# Designing a minibinder against a STAS domain

A phenylalanine sits on a helix of our target, a STAS domain-containing protein from Micromonosporaceae. It shares the binding site with leucines, alanines and serines, and with loops that carry a tyrosine and several aspartates. Facing it is a helical minibinder of 76 residues.

Target sequence: MTTPLQITTGHTADGGAQLRAVGEIDLTNAEQFADRLRAALSPGVRLQVDLTRVDYLDSAALATLFAHAEQLDIRISPLNEALLVFSGLDQLATVEVVPSGGDADGSGDGRGRL

Starting binder: MKKKELLKKFREKNEKRFERLMKKYPNAKKEELGILASFFQKVRENDELLEKYSIEEIEHFIENFEIMLKEFEEEQ

Predicted structure:
Amino acid sequence: MTTPLQITTGHTADGGAQLRAVGEIDLTNAEQFADRLRAALSPGVRLQVDLTRVDYLDSAALATLFAHAEQLDIRISPLNEALLVFSGLDQLATVEVVPSGGDADGSGDGRGRL
Amino acid sequence: MKKKELLKKFREKNEKRFERLMKKYPNAKKEELGILASFFQKVRENDELLEKYSIEEIEHFIENFEIMLKEFEEEQ
């Protein structure tokens, strides 16, 4: 049985590429997540990966993010920030911590959280 | 206080278990093993975790890691 995971691709308000995941990324669906992330990547182009609605990330999901880290702008919930920091992923990727429900205020604004 | 105790118990419960897994499966999924190992190193070395995160956030991190370790072990 596959854990529910919803993945959508699209564009940020600025027109940049975005991949958004909702649910849990575990051993049953981590390859799906990896395949979708790789399909959304283009050489030399940054991809926003929105994980603010992901409750659980397994080690395979983190390894996928590490593999492409220098191209990624990762959005993460406050609850999951520690996972990225203590894996060391924040040292390679750009990480933005987004409070739950803050999508409309922070996306594409460019001003940050002033 | 309570956060220090949680992190101490986390290390005592899981660090030796992880070391046994590394010895049992020395070549399995090296990227994932490196990620798991970095968690223990940073938790051991980083008092900022205690200052930056609430007790709820630390509990969530511990829960996520313990499931992650269980899944890694089951895949071997």
């Amino acid at each position: 049985m596959t854990t529910p995971l919803q993945i959508t691709t699209g564009h940020t308000a600025d027109g940049g590429a975005q991949l958004r995941a909702v649910g849990e990324i575990d051993l049953t669906n981590a390859e799906q997540f990896a395949d979708r992330l790789r399909a959304a990547l283009s050489p030399g182009v940054r991809l926003q990966v929105d994980l603010t609605r992901v409750d659980y990330l397994d080690s395979a999901a983190l390894a996928t993010l590490f593999a492409h880290a220098e191209q990624l702008d990762i959005r993460i919930s406050p609850l999951n920030e520690a996972l990225l920091v203590f894996s060391g992923l924040d040292q390679l990727a750009t990480v933005e911590v987004v409070p739950s429900g803050g999508d409309a205020d922070g996306s594409g604004d460019g001003r940050g959280r002033l | 206080m309570k956060k220090k105790e949680l992190l101490k118990k986390f290390r005592e419960k899981n660090e030796k278990r992880f070391e046994r897994l590394m010895k049992k499966y020395p070549n399995a999924k090296k990227e994932e093993l490196g990620i798991l190992a970095s968690f223990f190193q940073k938790v051991r070395e980083n008092d900022e975790l205690l200052e930056k995160y609430s007790i709820e956030e630390i509990e969530h991190f511990i829960e996520n890691f313990e499931i992650m370790l269980k899944e890694f072990e089951e895949e071997q």

However plausible they look, all the structures and binding effects here are computed, not measured. Each mutant is made from the working design, meaning the best so far, and is compared with it.

## The helical face and its neighbouring loops

Is binding impaired by L36K+E75D?

Result: Yes, it is predicted to be severely impaired. In the starting binder, Leu36 only grazes target Ser59, and Glu75 rests against target Leu27. The mutant cannot be placed reliably on the target, so there are no new contacts to tell us which mutation is responsible.

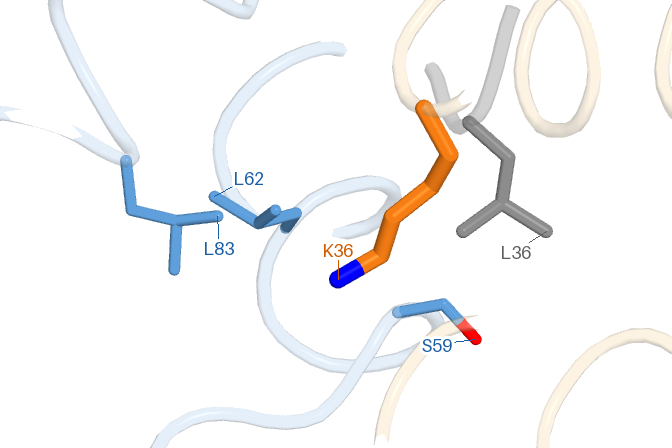
L36K is shown with the old side chain in gray, the new one in orange, and target Ser59, Leu62 and Leu83 in blue. Throughout, dashed lines are the polar contacts of just the one model drawn; a bond that most other predictions lack is treated as absent in the text.

True or false: K42W+F61Q changes binding very little.

Result: False; predicted binding deteriorates sharply, and the binder's position becomes uncertain. Binder Lys42 and Phe61 both start out against target Phe86, and Phe61 also covers target Ala82 and Leu83. Putting a polar glutamine on this greasy patch is a plausible cause, though the bulky tryptophan may contribute.

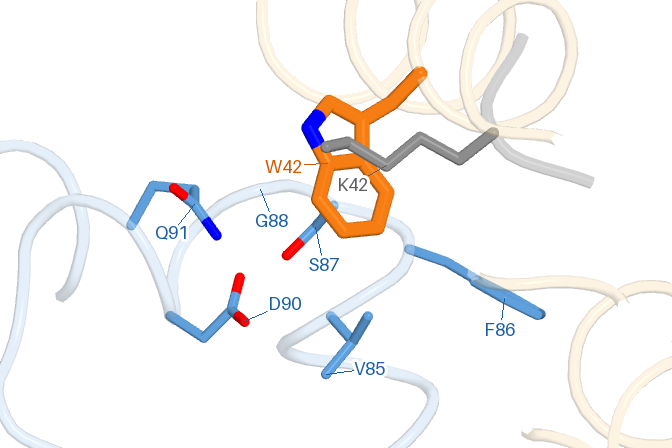
K42W is shown with target Val85, Phe86, Ser87 and Gly88.

What is your verdict on M68E: a help, a hindrance, or neither?

Result: A major hindrance in the prediction, which finds no dependable binding arrangement. Binder Met68 lies against target Asp58 and Ser59, while its backbone hydrogen-bonds to target Tyr56. Glutamate probably fares badly because it replaces a flexible, nonpolar side chain with a negative charge beside an aspartate.

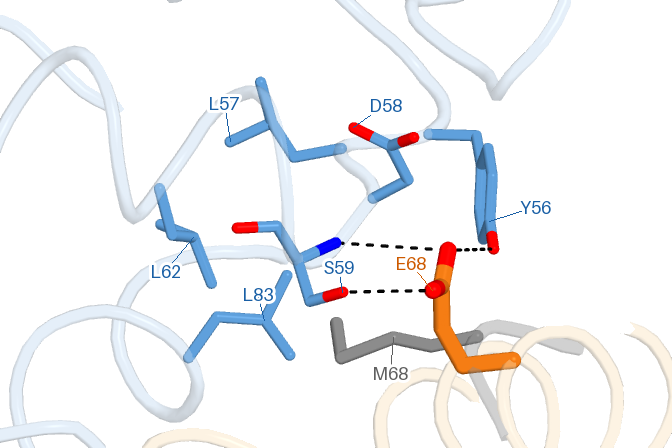
M68E appears among target Tyr56, Leu57, Asp58, Ser59 and Leu62.

How should E71D rank against the working design?

Result: Above it in predicted binding, so E71D is carried forward. Binder Glu71 touches target Leu27 and Tyr56 and hydrogen-bonds to the tyrosine, but it also sits close to target Asp26 and Asp58. The shorter aspartate keeps only the Leu27 contact. Drawing the charge back from those acids seems to be worth more than the lost hydrogen bond.

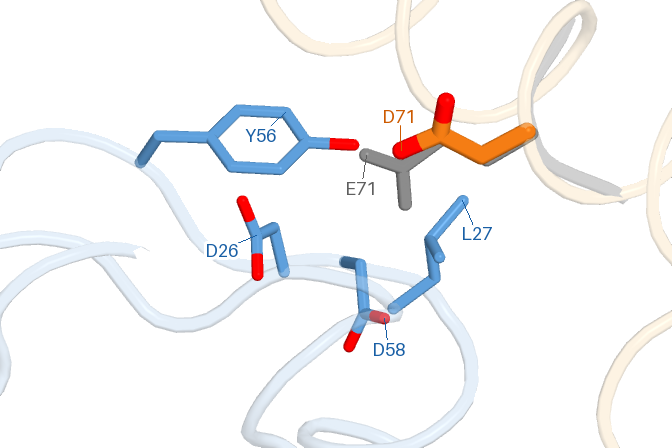
E71D is drawn beside target Asp26, Leu27, Tyr56 and Asp58.

Does I35V+F39H+N64E reduce the binder's affinity?

Result: Yes, predicted affinity falls steeply, and no convincing complex emerges. Binder Ile35 and Phe39 together cover target Leu62, Phe66, Leu83 and Phe86, while binder Asn64 hydrogen-bonds to the backbone of target Leu57. Valine has less reach, histidine is more polar, and glutamate lacks asparagine's hydrogen-bond donor. Any of these could matter.

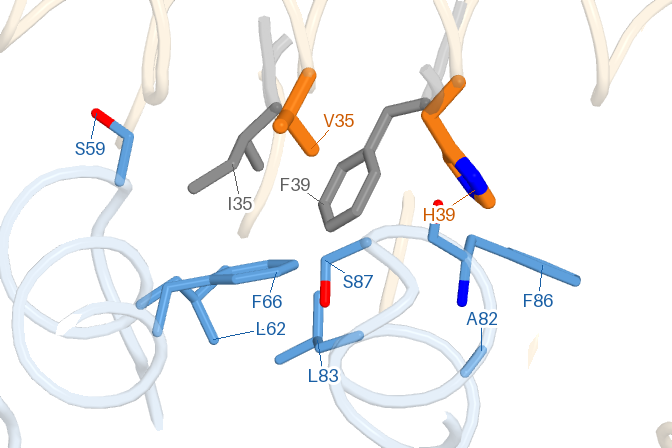
F39H and I35V, overlaid on the earlier design's pose, are shown with target Leu62, Phe66, Leu83 and Phe86.

Is the interaction likely to be reinforced by E32D+M68S?

Result: No, it is predicted to be badly undermined, with no trustworthy placement of the binder. Binder Glu32 hydrogen-bonds to target Ser59, and binder Met68 lies across target Asp58, Ser59 and Leu62. Both replacements are shorter and may fail to reach this shared patch, but their effects cannot be separated.

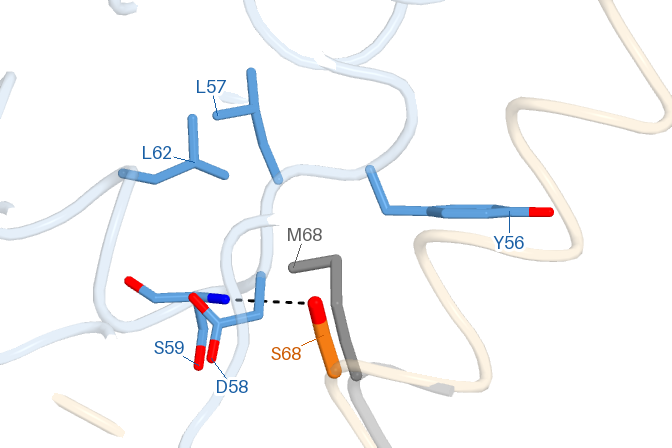
M68S is shown with target Tyr56, Leu57, Asp58, Ser59 and Leu62.

## The patch around target Leu79 and Phe86

Is binding impaired by I35L+E57Q?

Result: No, predicted binding is preserved, and the working design stays as it is. Leucine at binder position 35 keeps target Leu62 but trades Ala63 and Phe66 for Ser59 and Ser87. Glutamine at binder position 57 stays on target Leu79 and adds a hydrogen bond to the backbone of target Pro78. Similar side chains apparently rearrange the contacts without a net gain.

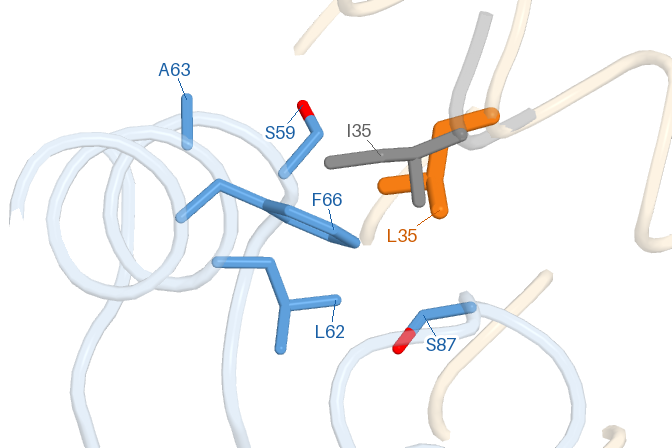
I35L appears with target Ser59, Leu62, Ala63, Phe66 and Ser87.

True or false: H60Y makes little difference to binding.

Result: False; computed binding deteriorates greatly. Binder His60 touches target Leu79 and hydrogen-bonds to target Asn80. Tyrosine keeps the leucine contact but bonds to the backbone of target Asp55 instead. Despite some new contacts elsewhere, binder Phe39 leaves target Leu62, and binder Asn64 loses its bond to target Leu57. The larger ring may shift how the whole binder sits.

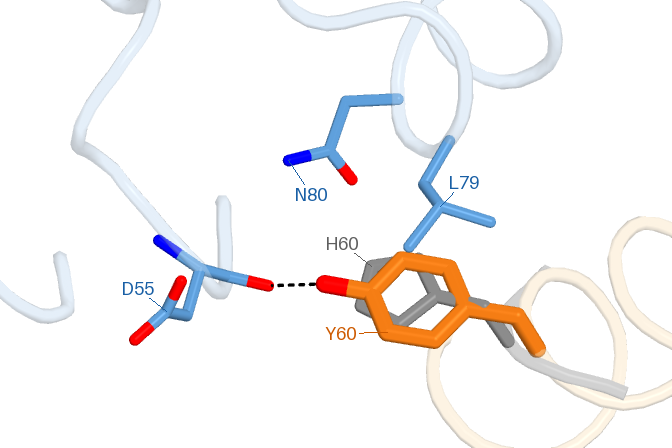
H60Y is drawn with target Asp55, Leu79 and Asn80.

Would you call S38R+L49F+E75R a help, a hindrance, or neither?

Result: A help, by prediction, and all three mutations join the working design. Where binder Ser38 hardly reaches the target, arginine lies against target Ser87 and hydrogen-bonds to its backbone. Binder Phe49 takes over the leucine's contact with target Phe86. Binder Arg75, replacing a glutamate that now only brushes target Leu27, forms a salt bridge with target Asp58 and a hydrogen bond to target Ser59. A positive charge suits that acidic loop, although the credit belongs to the set.

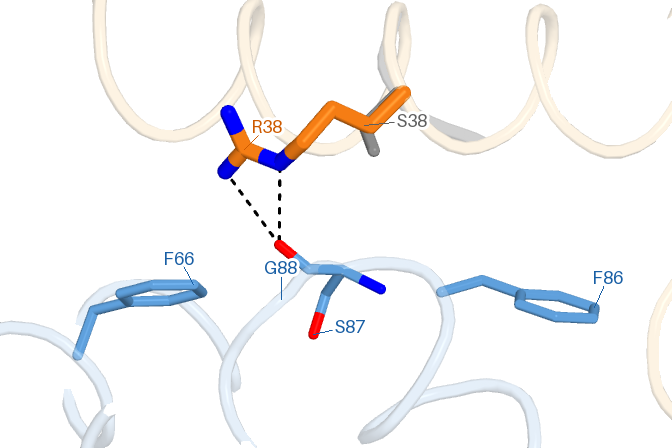
S38R is shown with target Phe66, Phe86, Ser87 and Gly88.

Where should F49Y+F61Y+F72W rank against the working design?

Result: Far below it in modelled binding. Both binder tyrosines keep the phenylalanines' contacts, with Tyr49 adding target Val85, and binder position 72 still only skims target Ser59. Elsewhere, binder Ile35 loses target Ser87 and binder Glu48 loses target Phe86. Burying hydroxyl groups in a nonpolar patch may be costly, but the contacts do not explain so large a drop.

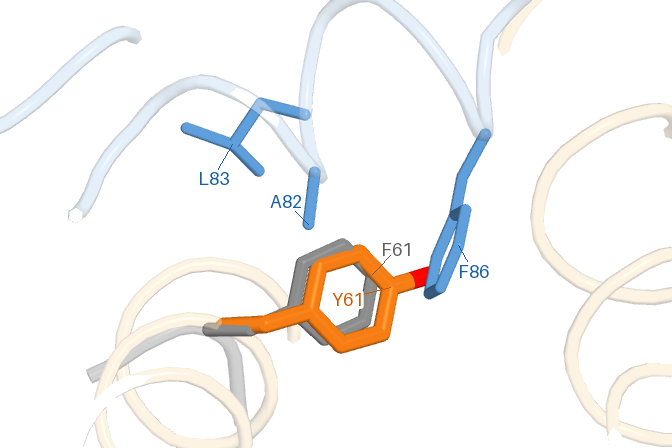
F61Y appears beside target Ala82, Leu83 and Phe86.

## The acidic edge at target Asp58

Does D71P reduce affinity for the target?

Result: Yes, predicted affinity drops a long way. Proline keeps binder Asp71's contact with target Leu27 and even removes a negative charge that now lies near target Asp58. However, proline lacks the backbone NH that a helix needs, so it may distort the binder's last helix. Consistent with a wider shift, binder Ile35 and Glu48 lose contact with target Ser87 and Phe86, respectively.

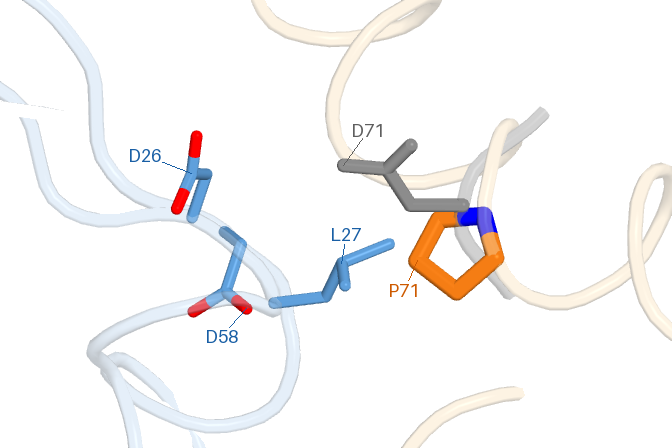
D71P is shown with target Asp26, Leu27 and Asp58.

Is R75K likely to reinforce the interaction?

Result: No, the prediction leaves it about as it is, and the working design keeps arginine. Lysine preserves the salt bridge to target Asp58, gives up the hydrogen bond to target Ser59 and touches target Leu27. This suggests that either positive side chain can serve here.

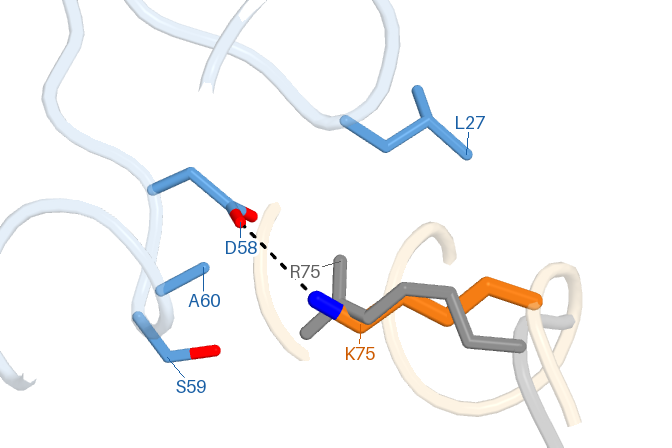
R75K is drawn with target Leu27, Asp58, Ser59 and Ala60.

## The target's aromatic rings, Phe86 and Tyr56

Is binding impaired by L50F+Y53A?

Result: Not at all; it is predicted to be enhanced, and both mutations are kept. Binder Tyr53 lies against target Glu81, Ala82 and Phe86, and alanine gives up those contacts. Meanwhile binder position 50, which has no lasting contact as leucine, reaches target Phe86 as phenylalanine. Binder Ile35 and Leu36 also gain target Ser59, and binder Arg38 gains target Phe66. The pair in effect relocates an aromatic ring, which may let the binder settle more snugly.

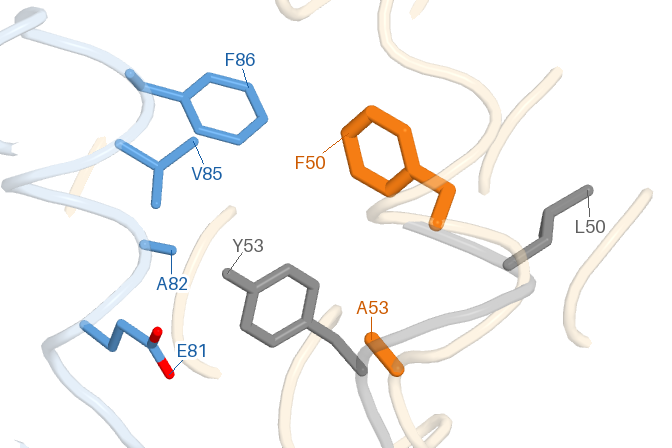
Y53A and L50F appear with target Glu81, Ala82, Val85 and Phe86.

True or false: I67G leaves binding nearly unchanged.

Result: False; predicted binding improves, and I67G is carried forward. Binder Ile67 meets target Tyr56 with its side chain, whereas glycine hydrogen-bonds to it through the backbone. Binder Asn64 trades a hydrogen bond to target Asn80 for one to the backbone of target Leu57, and both it and binder Phe61 gain contact with target Leu83. Glycine usually destabilizes a helix, but here removing bulk probably allows a closer approach.

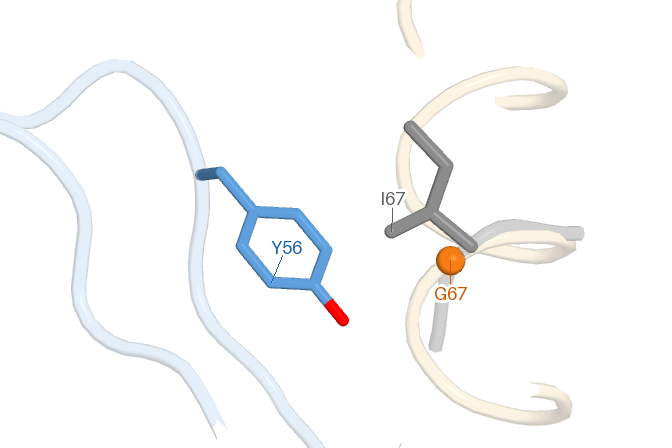
I67G is shown beside target Tyr56.

## The surface around target Ser59

What is your verdict on E31D+E32R+F49K: help, hindrance, or neither?

Result: A large predicted hindrance. Binder Asp31 touches target Ala63 more fully than glutamate does. Binder Arg32 reaches target Leu27 but loses Glu32's hydrogen bond to target Ser59, and binder Ile35 and Leu36 also leave that serine. Binder Lys49 keeps target Phe86, loses target Ala82 and forms a salt bridge with target Glu81. The new charge pair apparently cannot offset the losses, though no single mutation can be blamed.

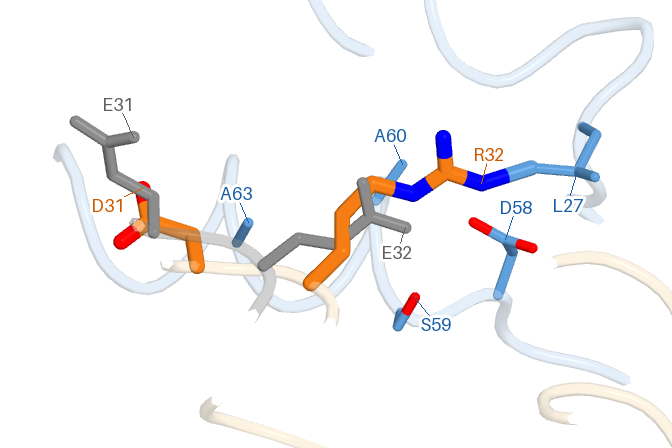
E32R and E31D are drawn with target Leu27, Asp58, Ser59, Ala60 and Ala63.

How should E31Q alone rank against the working design?

Result: Far below it in predicted binding. Binder Glu31 scarcely meets target Ala63, while glutamine rests against it. Binder Glu32 gains a hydrogen bond to the backbone of target Ala60 but comes near the like charge of target Asp58. Binder Ile35 and Leu36 lose target Ser59, and binder Arg38 loses target Phe66. Both mutants at position 31 thus gain Ala63 and lose packing on Ser59, hinting at an unfavorable shift of this binder helix, though its cause is unclear.

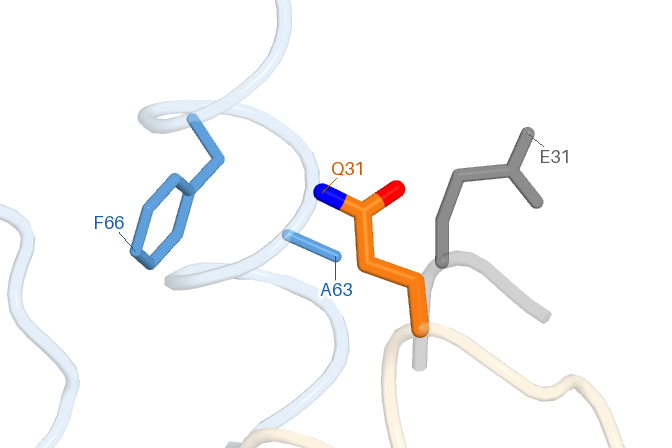
E31Q appears with target Ala63 and Phe66.

Does H60G+M68W reduce the binder's affinity?

Result: Yes, computed affinity decreases greatly. Tryptophan at binder position 68 keeps methionine's contacts and spreads onto target Tyr56, Leu57 and Leu83. It hydrogen-bonds to the Leu57 backbone, while binder Asn64 loses its own bond there. Glycine gives up binder His60's hold on target Leu79 and Asn80. That loss, crowding by tryptophan, or both could outweigh the added contacts.

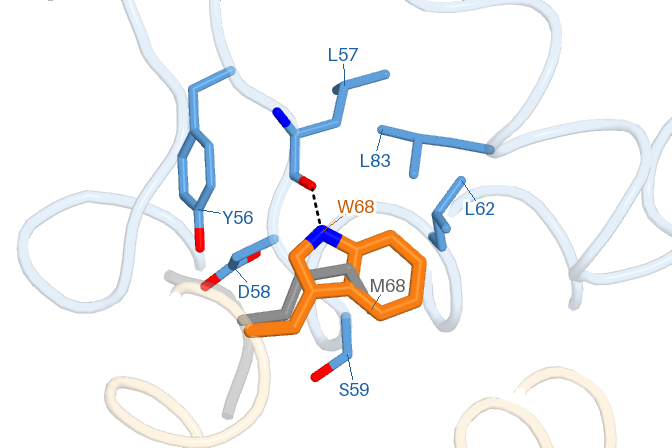
M68W is shown among target Tyr56, Leu57, Asp58, Ser59, Leu62 and Leu83.

## The whole interface

The best design overall carries S38R+L49F+L50F+Y53A+I67G+E71D+E75R. It is predicted to bind far better than the starting binder, and its interface is modelled with confidence.

Final binder: MKKKELLKKFREKNEKRFERLMKKYPNAKKEELGILARFFQKVRENDEFFEKASIEEIEHFIENFEGMLKDFEERQ

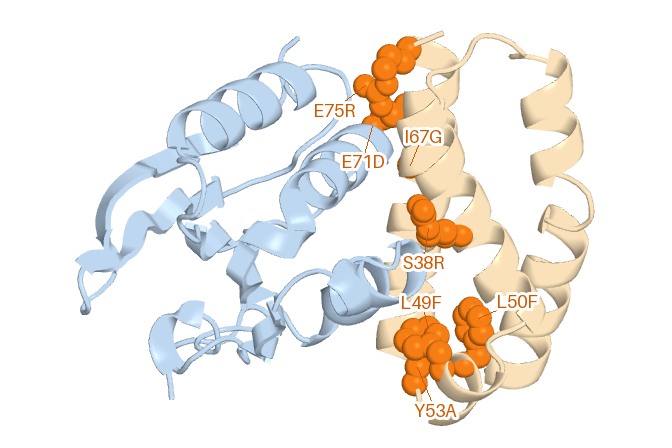
The final complex shows the target in pale blue and the binder in pale orange, with side chains that differ from the start as orange spheres.

So what does this target want from a binder? The predictions favor a nonpolar centre, with phenylalanines at binder positions 39, 49, 50 and 61 around target Phe86, and isoleucine or perhaps leucine at 35 and methionine at 68 over target Leu62. Around that centre, they favor keeping binder Glu32, His60 and Asn64 as hydrogen-bond partners for target Ser59, Asn80 and the Leu57 backbone, and keeping binder Glu31 despite its slight contact.

Toward the target's loops, the favored binder has glycine at 67 beside target Tyr56, a short aspartate at 71, and arginine or lysine at 75 to pair with target Asp58. Binder Arg38 and Ala53 also belong to the favored design, although they, like Phe49, Phe50 and Arg75, arrive only in combination with other mutations.

The predictions argue most directly against glutamate at binder position 68, tyrosine at 60, proline at 71 and glutamine at 31. Less directly, they discourage making the binder's aromatic centre more polar.